# Mutating an antibody against a DUF465 protein

The target is a bacterial DUF465 domain-containing protein. Its binding site lies on helices and combines hydrophobic side chains with many charged ones.

Target sequence: MESEIREKIIGELIASNFEYKRLHKEHGDLEEKITALDKQRHLSPEDERLRKELQKKKLSGKDMMEKMVSKQIAAR

The binder is an antibody Fv with a heavy chain (HC) and a light chain (LC), each numbered sequentially.

Starting sequences: VH: QVQLVQSGAELKKPGASVKLSCKASGYTVTYRFMSWVKQATGQGLEWIGEIVFSVGAAYYNEKFKGRATLTADKSTSTAYMELRSLRSEDSAVYFCAREGSRQDLNIWGTGTTVTVSS VL: DIQMTQSPSSLSASVGDRVTITCKASDHIDGWLAWYQQKPGQAPRLLISGASTLQTGVPSRFSGSGTGKDYTLTISSLQPEDFATYYCQQDIRSSLTFGGGTKVEIK

Predicted structure:
């Protein structure tokens, strides 16, 4: 199935590609930081700016990971 | 609130297997790695391996490859470690620990004591 | 694999003393080093990541430094709760390795 092939490729990328593993772990950290900010009733202007910056970084990292997976699928 | 709850102590005979569990709570496990660490009584820390919840892929310290098996269940947020062909030197406390963005271990379970005696 | 050599293996100190623990890697680890504290019967606790980044809730008397292969944990003024075993750990390679530990005891 497509999902099983994708999961196998992700496992291979984690094992062999330092940048992919770093991006994968960073995504978890960014999610946690964003969630912590979302639990606050009121965000300061500084924290609102930080939240936007974290969201952009999260999306950029996800896009990079998706690109790497697509490249690896195409090379099989 | 973030915590790792480990299964209870185990008493085993040589040659048996043991399967330990580590349930995560207070965070989303999907992109996270879980490490397993051995500490024999009065000894230092020894890394066994790690598993990523997203795809269930496991990576091992060569010393434990072939005897240890790491698995994870995203739906229950639980990681498992099975150790086969137990020997007396496998008697230890076994910790699970969550990895940060570097492979630093930022959250630790309370440990599970495994005793292997003839 | 990268071997981590801690020294000393144990030391005795008094409350208020400045304590220095060293950790030497067998290859360059470029600041990819963590320090842990462990008290008897407890799990280890992360103190410092990235050689020098103090974790939330860790007292400022703890500090880490070093470059290349040589790293130091310093406790500027030892407190009663600091009597414990300390471990370094490299995290530059996928296979983590720990130092042998340094036991800090009451003199």
């Amino acid at each position: 199935m497509e999902s099983e092939i994708r999961e196998k490729i992700i496992g291979e990328l984690i094992a062999s590609n330092f940048e992919y593993k770093r991006l994968h772990k960073e995504h978890g950290d960014l999610e946690e930081k964003i969630t912590a900010l979302d639990k606050q009733r009121h965000l300061s202007p500084e924290d609102e700016r930080l939240r936007k910056e974290l969201q952009k970084k999260k999306l950029s990292g996800k896009d990079m990971m998706e690109k790497m997976v697509s490249k690896q699928i195409a090379a099989r | 609130q973030v915590q790792l709850v480990q299964s209870g102590a185990e008493l085993k005979k040589p040659g048996a297997s043991v399967k330990l569990s580590c349930k995560a709570s207070g965070y989303t496990v999907t992109y996270r790695f879980m490490s397993w660490v051995k500490q024999a009584t009065g000894q230092g820390l020894e890394w066994i391996g790690e598993i990523v919840f997203s795809v269930g892929a496991a990576y091992y310290n060569e010393k434990f490859k072939g005897r240890a098996t790491l698995t994870a269940d995203k739906s229950t947020s639980t990681a498992y470690m099975e150790l086969r062909s137990l020997r007396s030197e496998d008697s230890a406390v076994y910790f699970c620990a969550r990895e940060g963005s570097r492979q630093d271990l930022n959250i630790w379970g309370t440990g599970t004591t495994v005793t292997v005696s003839s | 694999d990268i071997q981590m050599t801690q020294s000393p293996s144990s030391l005795s100190a008094s409350v208020g003393d400045r304590v220095t623990i060293t950790c030497k890697a067998s290859d360059h680890i470029d600041g990819w080093l963590a320090w842990y504290q462990q008290k008897p019967g407890q799990a280890p606790r992360l103190l410092i990541s990235g050689a020098s980044t103090l974790q939330t809730g860790v007292p400022s008397r703890f500090s880490g430094s070093g470059t290349g292969k040589d790293y130091t944990l310093t406790i500027s003024s030892l407190q009663p709760e600091d009597f414990a075993t300390y471990y370094c750990q490299q995290d530059i390679r996928s296979s983590l390795t720990f130092g042998g530990g340094t036991k800090v005891e009451i003199k």

Along the site, target Glu7 is followed by hydrophobic Ile10, Ile14, Ala15 and Phe18, then basic Lys21, Arg22 and Lys25, then acidic Glu26, Asp29, Glu31 and Glu32. Each variant is compared with the baseline, the best design so far. Every structure and binding effect described here is computed, not measured.

## Variant 1

What happens with leucine in place of HC Arg98 and proline in place of HC Gly100?

The pair is predicted to weaken binding, so the starting design remains the baseline. HC Arg98 forms a salt bridge with target Glu32, while HC Gly100 only grazes target Lys25. The variant cannot be placed reliably on the target, but the lost charge or a stiffer CDR-H3 loop could be responsible.

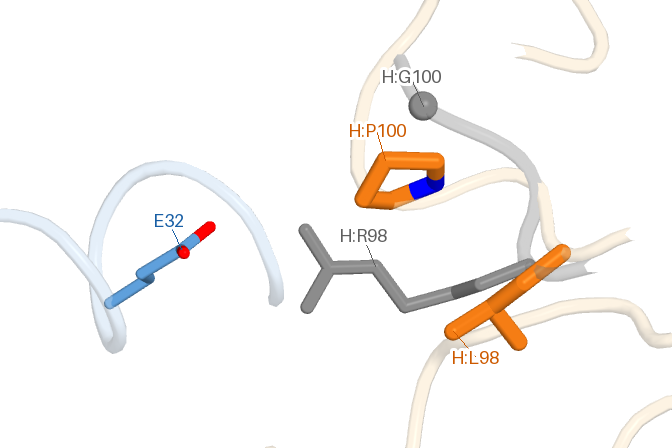
Leucine in place of HC Arg98 and proline in place of HC Gly100, with old side chains gray, new ones orange and target Glu32 blue. The close-ups each come from a single predicted structure, whose polar contacts are dashed; only those that persist from model to model count as bonds in the text.

## Variant 2

What follows from asparagine in place of HC Arg32, aspartate in place of HC Phe33 and leucine in place of HC Val52?

The predicted effect is negative, and none is kept. In the baseline, HC Arg32 pairs with target Asp29 and Glu32, HC Phe33 rests against target Ile14, Lys21 and Lys25, and HC Val52 also meets Ile14. The new arrangement is uncertain. Aspartate may be a poor substitute for a ring that covers isoleucine and the lysines' hydrocarbon stems.

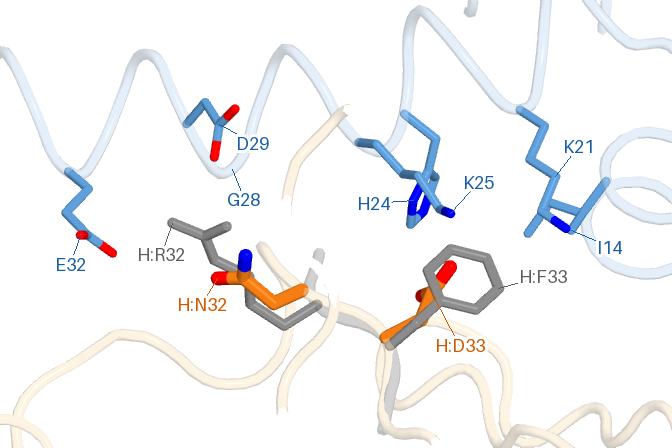
Asparagine in place of HC Arg32 and aspartate in place of HC Phe33, overlaid on the baseline pose near target Ile14, Lys25 and Asp29.

## Variant 3

How does the design fare with phenylalanine in place of HC Arg32 and arginine in place of HC Ser54?

This variant is predicted to strengthen binding and becomes the baseline. HC Phe32 gives up the salt bridges to target Asp29 and Glu32 and lies against those residues and Gly28. HC Arg54 trades serine's hydrogen bond to target His24 for a salt bridge with Glu7 and contact with Ile14 and His24. Backbone hydrogen bonds also appear from HC Thr30 to target His24 and from HC Gly100 to target Lys25. A ring may suit the flat surface beside a helical glycine, though neither mutation is tested alone.

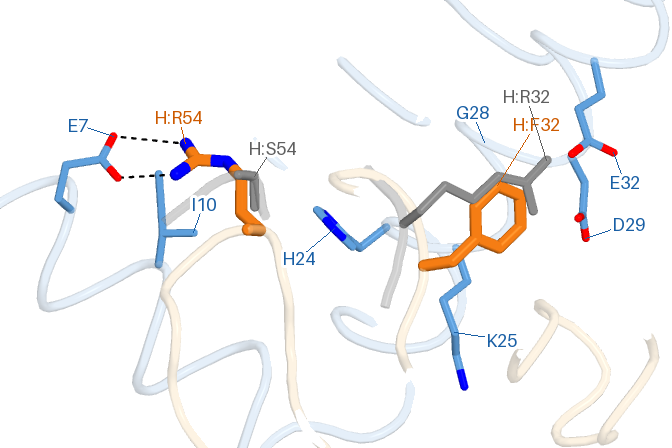
Phenylalanine in place of HC Arg32 and arginine in place of HC Ser54, with target Glu7, His24, Gly28, Asp29 and Glu32.

## Variant 4

What about serine in place of HC Tyr31, isoleucine in place of HC Val55 and phenylalanine in place of HC Ser101?

Predicted binding weakens sharply, and the baseline stands. There, HC Tyr31 touches target His27 and Gly28, HC Val55 meets target Gly11, and HC Ser101 hydrogen-bonds to target Asp29 beside Lys25 and Glu26. Phenylalanine might crowd that last spot, but no dependable model of the complex is available to show it.

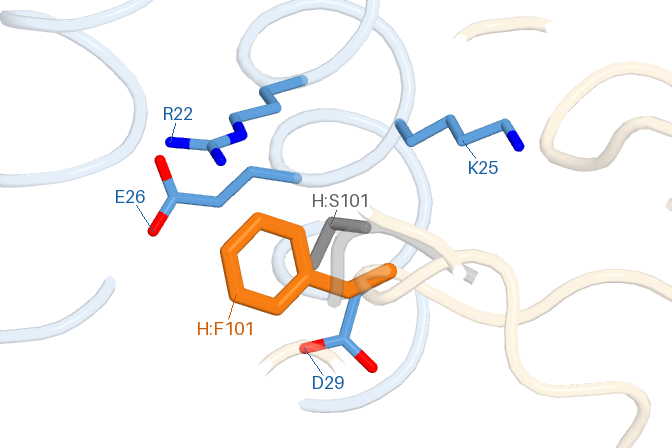
Phenylalanine in place of HC Ser101, near target Lys25, Glu26 and Asp29.

## Variant 5

What is the effect of histidine in place of HC Tyr31 and alanine in place of HC Ser101?

The predicted effect is strongly negative, so the pair is set aside. Histidine offers target His27 and Gly28 a smaller ring, and alanine lacks the hydroxyl that bonds to target Asp29. Either loss could matter in this baseline, although the variant's own contacts are unresolved.

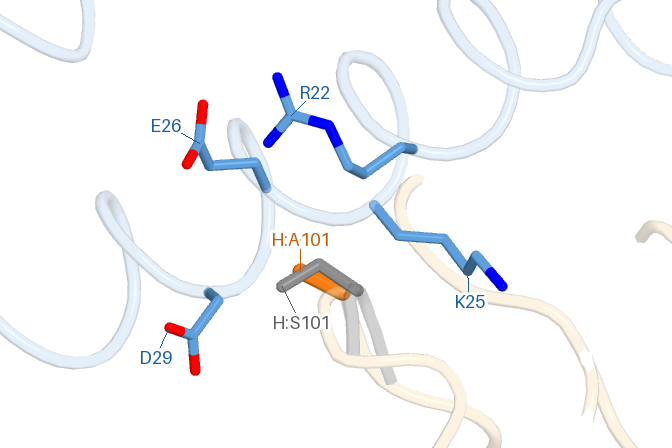
Alanine in place of HC Ser101, near target Lys25, Glu26 and Asp29.

## Variant 6

What comes of threonine in place of HC Tyr27, tyrosine in place of HC Phe33 and glutamine in place of LC Arg93?

Together they are predicted to weaken binding greatly and are dropped. HC Tyr27 only brushes target Glu32, and LC Arg93 has no lasting target contact. Suspicion therefore falls on adding a hydroxyl to HC Phe33, amid target Ile14, Lys21 and Lys25. Without a trustworthy structure, altered loop shapes remain another explanation.

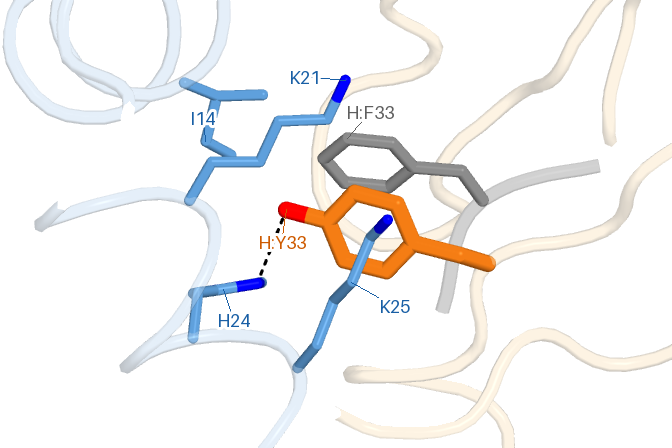
Tyrosine in place of HC Phe33, among target Ile14, Lys21, His24 and Lys25.

## Variant 7

How does binding respond to histidine in place of HC Tyr31 and tyrosine in place of LC Trp32?

It is predicted to weaken, leaving the baseline unchanged. HC His31 keeps contact with target His27 and Gly28 and adds Glu31. LC Tyr32 still meets target Phe18 but loses Arg22, and the backbone hydrogen bond from HC Gly100 to target Lys25 disappears. These losses may outweigh the gain here.

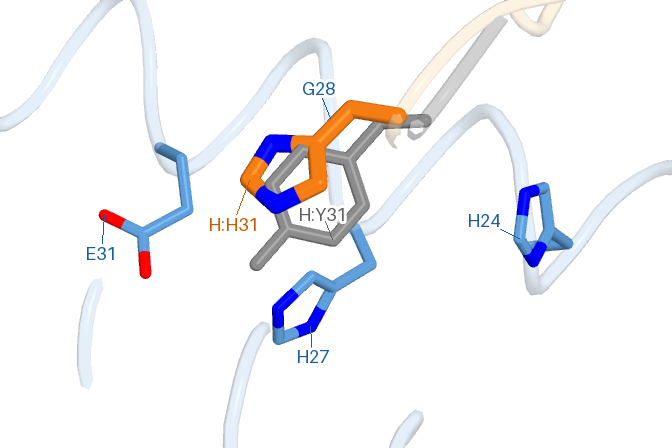
Histidine in place of HC Tyr31, beside target His27, Gly28 and Glu31.

## Variant 8

What happens with isoleucine in place of HC Val55 and tyrosine in place of LC Trp32?

The predicted effect is strongly positive, and both mutations enter the baseline. HC residue 55 shifts from target Gly11 to Glu7, while LC Tyr32 preserves tryptophan's contacts with target Phe18 and Arg22. Elsewhere, HC Tyr59 gains target Ile14, HC Tyr31 moves from target His27 toward Glu31 and Glu32, and HC Thr30 loses its bond to target His24.

Each mutation has already appeared in a losing combination, which suggests that their value depends on the overall fit. The contacts alone do not explain so large a gain.

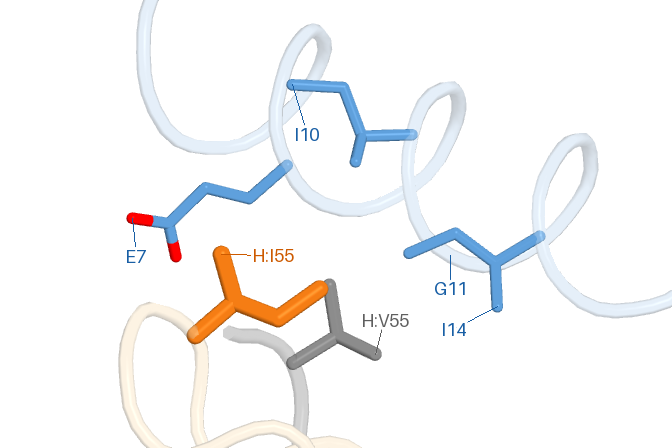
Isoleucine in place of HC Val55, near target Glu7, Ile10, Gly11 and Ile14.

## Variant 9

What follows from histidine in place of HC Tyr31, serine in place of HC Arg54 and alanine in place of HC Ser101?

The combination is predicted to strengthen binding, and all three carry forward. HC His31 stays against target Gly28 and Glu31 and hydrogen-bonds to Glu32, whereas tyrosine bonds to Thr35. Restoring HC Ser54 removes a salt bridge, by now with target Glu31, and leaves only a faint touch on His24. HC Ala101 keeps target Asp29 but loses Lys25.

The same histidine and alanine fare badly in variant 5. Context probably matters: in the baseline they modify here, HC Ser101 already lacks its hydrogen bonds to target Asp29, so alanine may cost less.

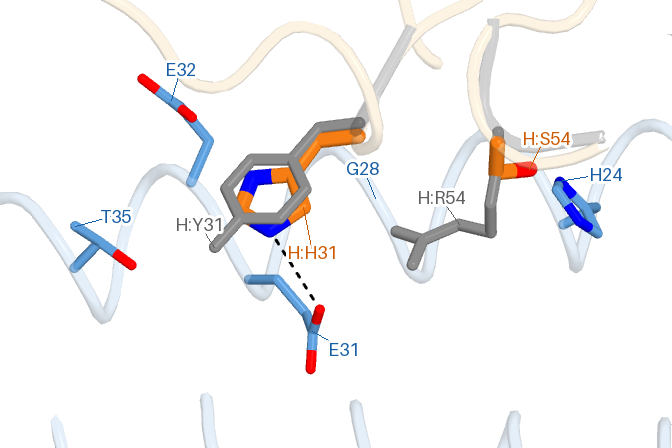
Histidine in place of HC Tyr31 and serine in place of HC Arg54, with target His24, Glu31, Glu32 and Thr35.

## Variant 10

What about phenylalanine in place of HC Tyr27, arginine in place of HC Phe33 and lysine in place of HC Gln103?

A large negative effect is predicted, so the baseline holds. HC Tyr27 is peripheral, but HC Phe33 covers target Ile14, Lys21 and Lys25, and HC Gln103 touches target Phe18 and hydrogen-bonds to Lys25. New positive charges beside these lysines plausibly cause repulsion, though the variant has no well-defined placement.

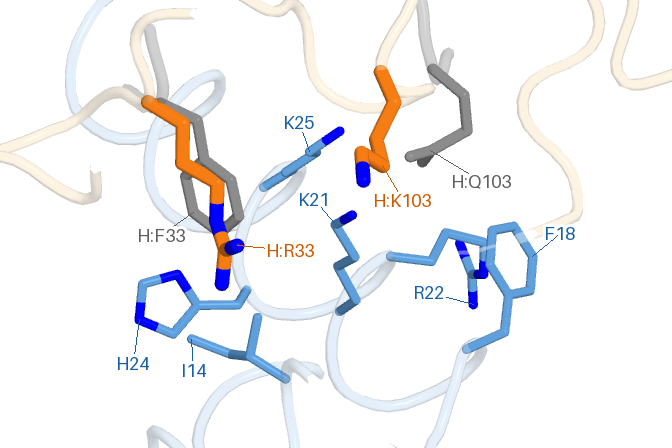
Arginine in place of HC Phe33 and lysine in place of HC Gln103, overlaid on the baseline pose near target Phe18, Lys21 and Lys25.

## Variant 11

How does the design fare with methionine in place of HC Tyr59 and isoleucine in place of HC Ala101?

Binding is predicted to weaken, and neither mutation stays. Methionine retains contact with target Ile14 and Ala15 but cannot make tyrosine's hydrogen bond to the Gly11 backbone. HC Ile101 reaches target Glu26 as well as Asp29, while HC Phe32 loses target Asp29 and LC Tyr32 loses target Arg22. The missing hydroxyl or the added bulk could be at fault.

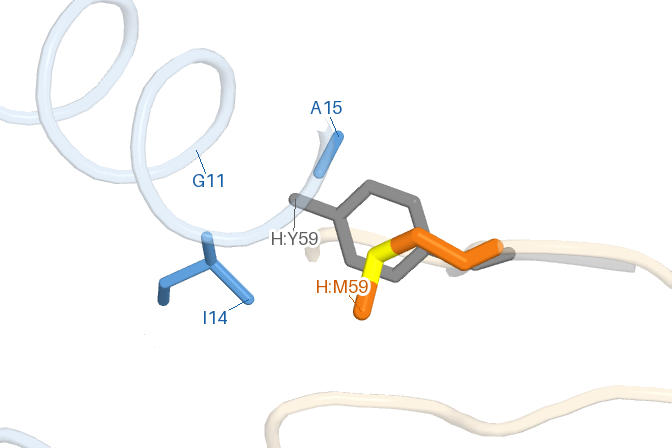
Methionine in place of HC Tyr59, beside target Gly11, Ile14 and Ala15.

## Variant 12

What comes of aspartate in place of HC Ser54, valine in place of HC Tyr59 and valine in place of HC Glu99?

These are predicted to weaken binding severely and are discarded. HC Asp54 finds no stable partner. HC Val59 keeps target Ala15 but loses Ile14 and the bond to Gly11. Target Lys25 still touches HC residue 99 but loses its salt bridges to that residue and LC Asp91, pairing with HC Glu50 instead. That exchange apparently cannot offset the combined losses.

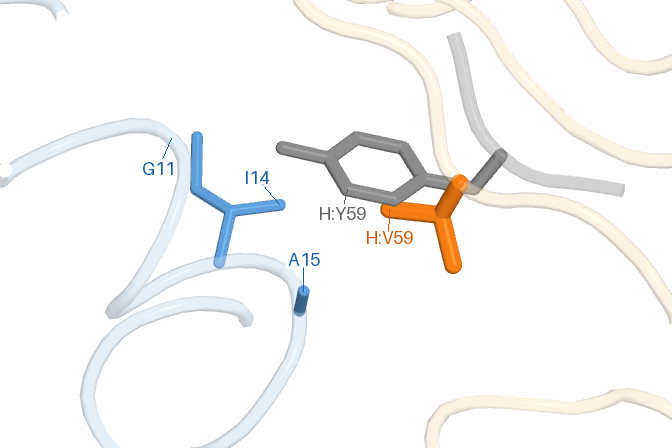
Valine in place of HC Tyr59, beside target Gly11, Ile14 and Ala15.

## Variant 13

What is the effect of tryptophan in place of HC Glu50, tryptophan in place of HC Glu99 and isoleucine in place of HC Gln103?

The predicted effect is heavily negative, and the baseline remains. HC Glu50 normally pairs with target Lys21, while HC Glu99 and HC Gln103 engage target Lys25. No credible bound arrangement emerges, but bulky hydrophobic replacements would probably crowd these lysines and deprive them of polar partners.

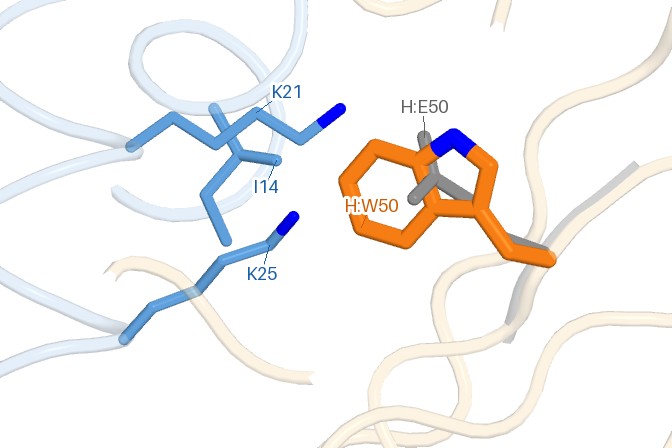
Tryptophan in place of HC Glu50, overlaid on the baseline pose near target Ile14, Lys21 and Lys25.

## Variant 14

How does binding respond to leucine in place of HC Val52 and valine in place of LC Tyr32?

Weaker binding is predicted, so both are left behind. HC Leu52 turns a marginal contact with target His24 into a firm one, but LC Val32 loses target Arg22 and hardly reaches Phe18. HC Thr28 also loses its backbone hydrogen bond to target Glu32. Removing the aromatic ring is a plausible cause, though leucine may contribute.

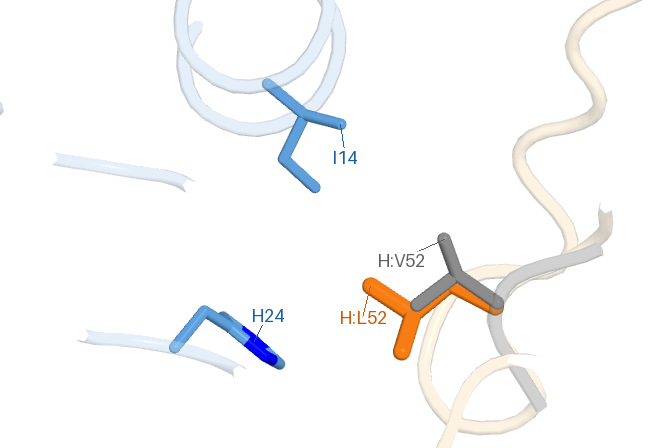
Leucine in place of HC Val52, near target Ile14 and His24.

## Variant 15

What happens with tyrosine in place of HC Gly26 and proline in place of HC Ile55?

The pair is predicted to weaken binding greatly and is not adopted. Tyrosine lies against target Glu32, which glycine scarcely reaches, and hydrogen-bonds to its backbone. Proline keeps target Glu7 and adds Ile10. However, HC Thr28 and HC His31 lose their hydrogen bonds to target Glu32. Removing glycine and adding proline both restrict the backbone, so loop strain may outweigh the new contacts.

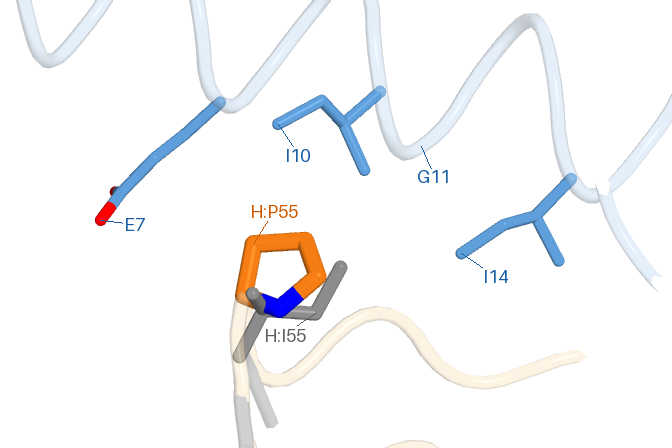
Proline in place of HC Ile55, near target Glu7, Ile10, Gly11 and Ile14.

## What this target wants

Variant 9 is the best design overall and is predicted to bind far more strongly than the start. It carries HC His31, Phe32, Ile55 and Ala101 together with LC Tyr32.

Final sequences: VH: QVQLVQSGAELKKPGASVKLSCKASGYTVTHFFMSWVKQATGQGLEWIGEIVFSIGAAYYNEKFKGRATLTADKSTSTAYMELRSLRSEDSAVYFCAREGARQDLNIWGTGTTVTVSS VL: DIQMTQSPSSLSASVGDRVTITCKASDHIDGYLAWYQQKPGQAPRLLISGASTLQTGVPSRFSGSGTGKDYTLTISSLQPEDFATYYCQQDIRSSLTFGGGTKVEIK

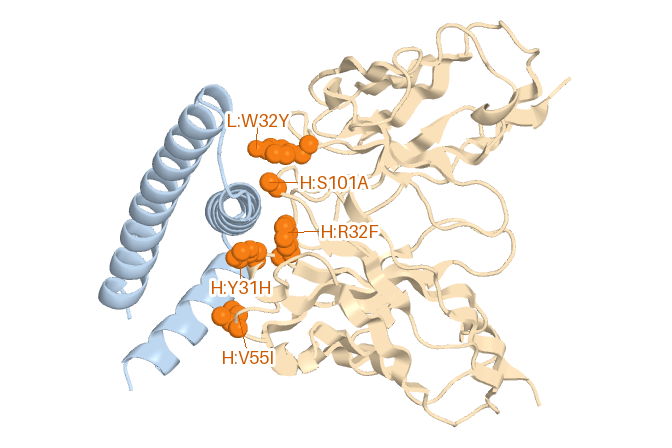
The final complex, with the target pale blue, the binder pale orange and side chains that differ from the start as orange spheres.

The predictions favor acidic and polar partners for the target's lysines: HC Glu50 for Lys21, and HC Glu99, HC Gln103 and LC Asp91 for Lys25. They favor aromatic rings over the hydrophobic stretch, with HC Phe33 on target Ile14, LC Tyr32 joining LC Ile92 on target Phe18, and HC Tyr59 covering target Ile14 and Ala15 while bonding to the Gly11 backbone. Hydrophobic HC Ile55 meets target Glu7 at one end of the site.

At the acidic end, the favored design fits HC Phe32 and the small HC Ala101 against target Asp29, with hydrogen bonds from HC Thr28 and HC His31 to target Glu32.

The predictions disfavor combinations that put charge or a hydroxyl at HC 33, strip the lysines of partners, remove the rings at HC 59 or LC 32, or introduce proline at HC 55 or 100. Every variant changes several residues, so these preferences are inferences, and a mutation that fails in one combination can belong to a better design in another.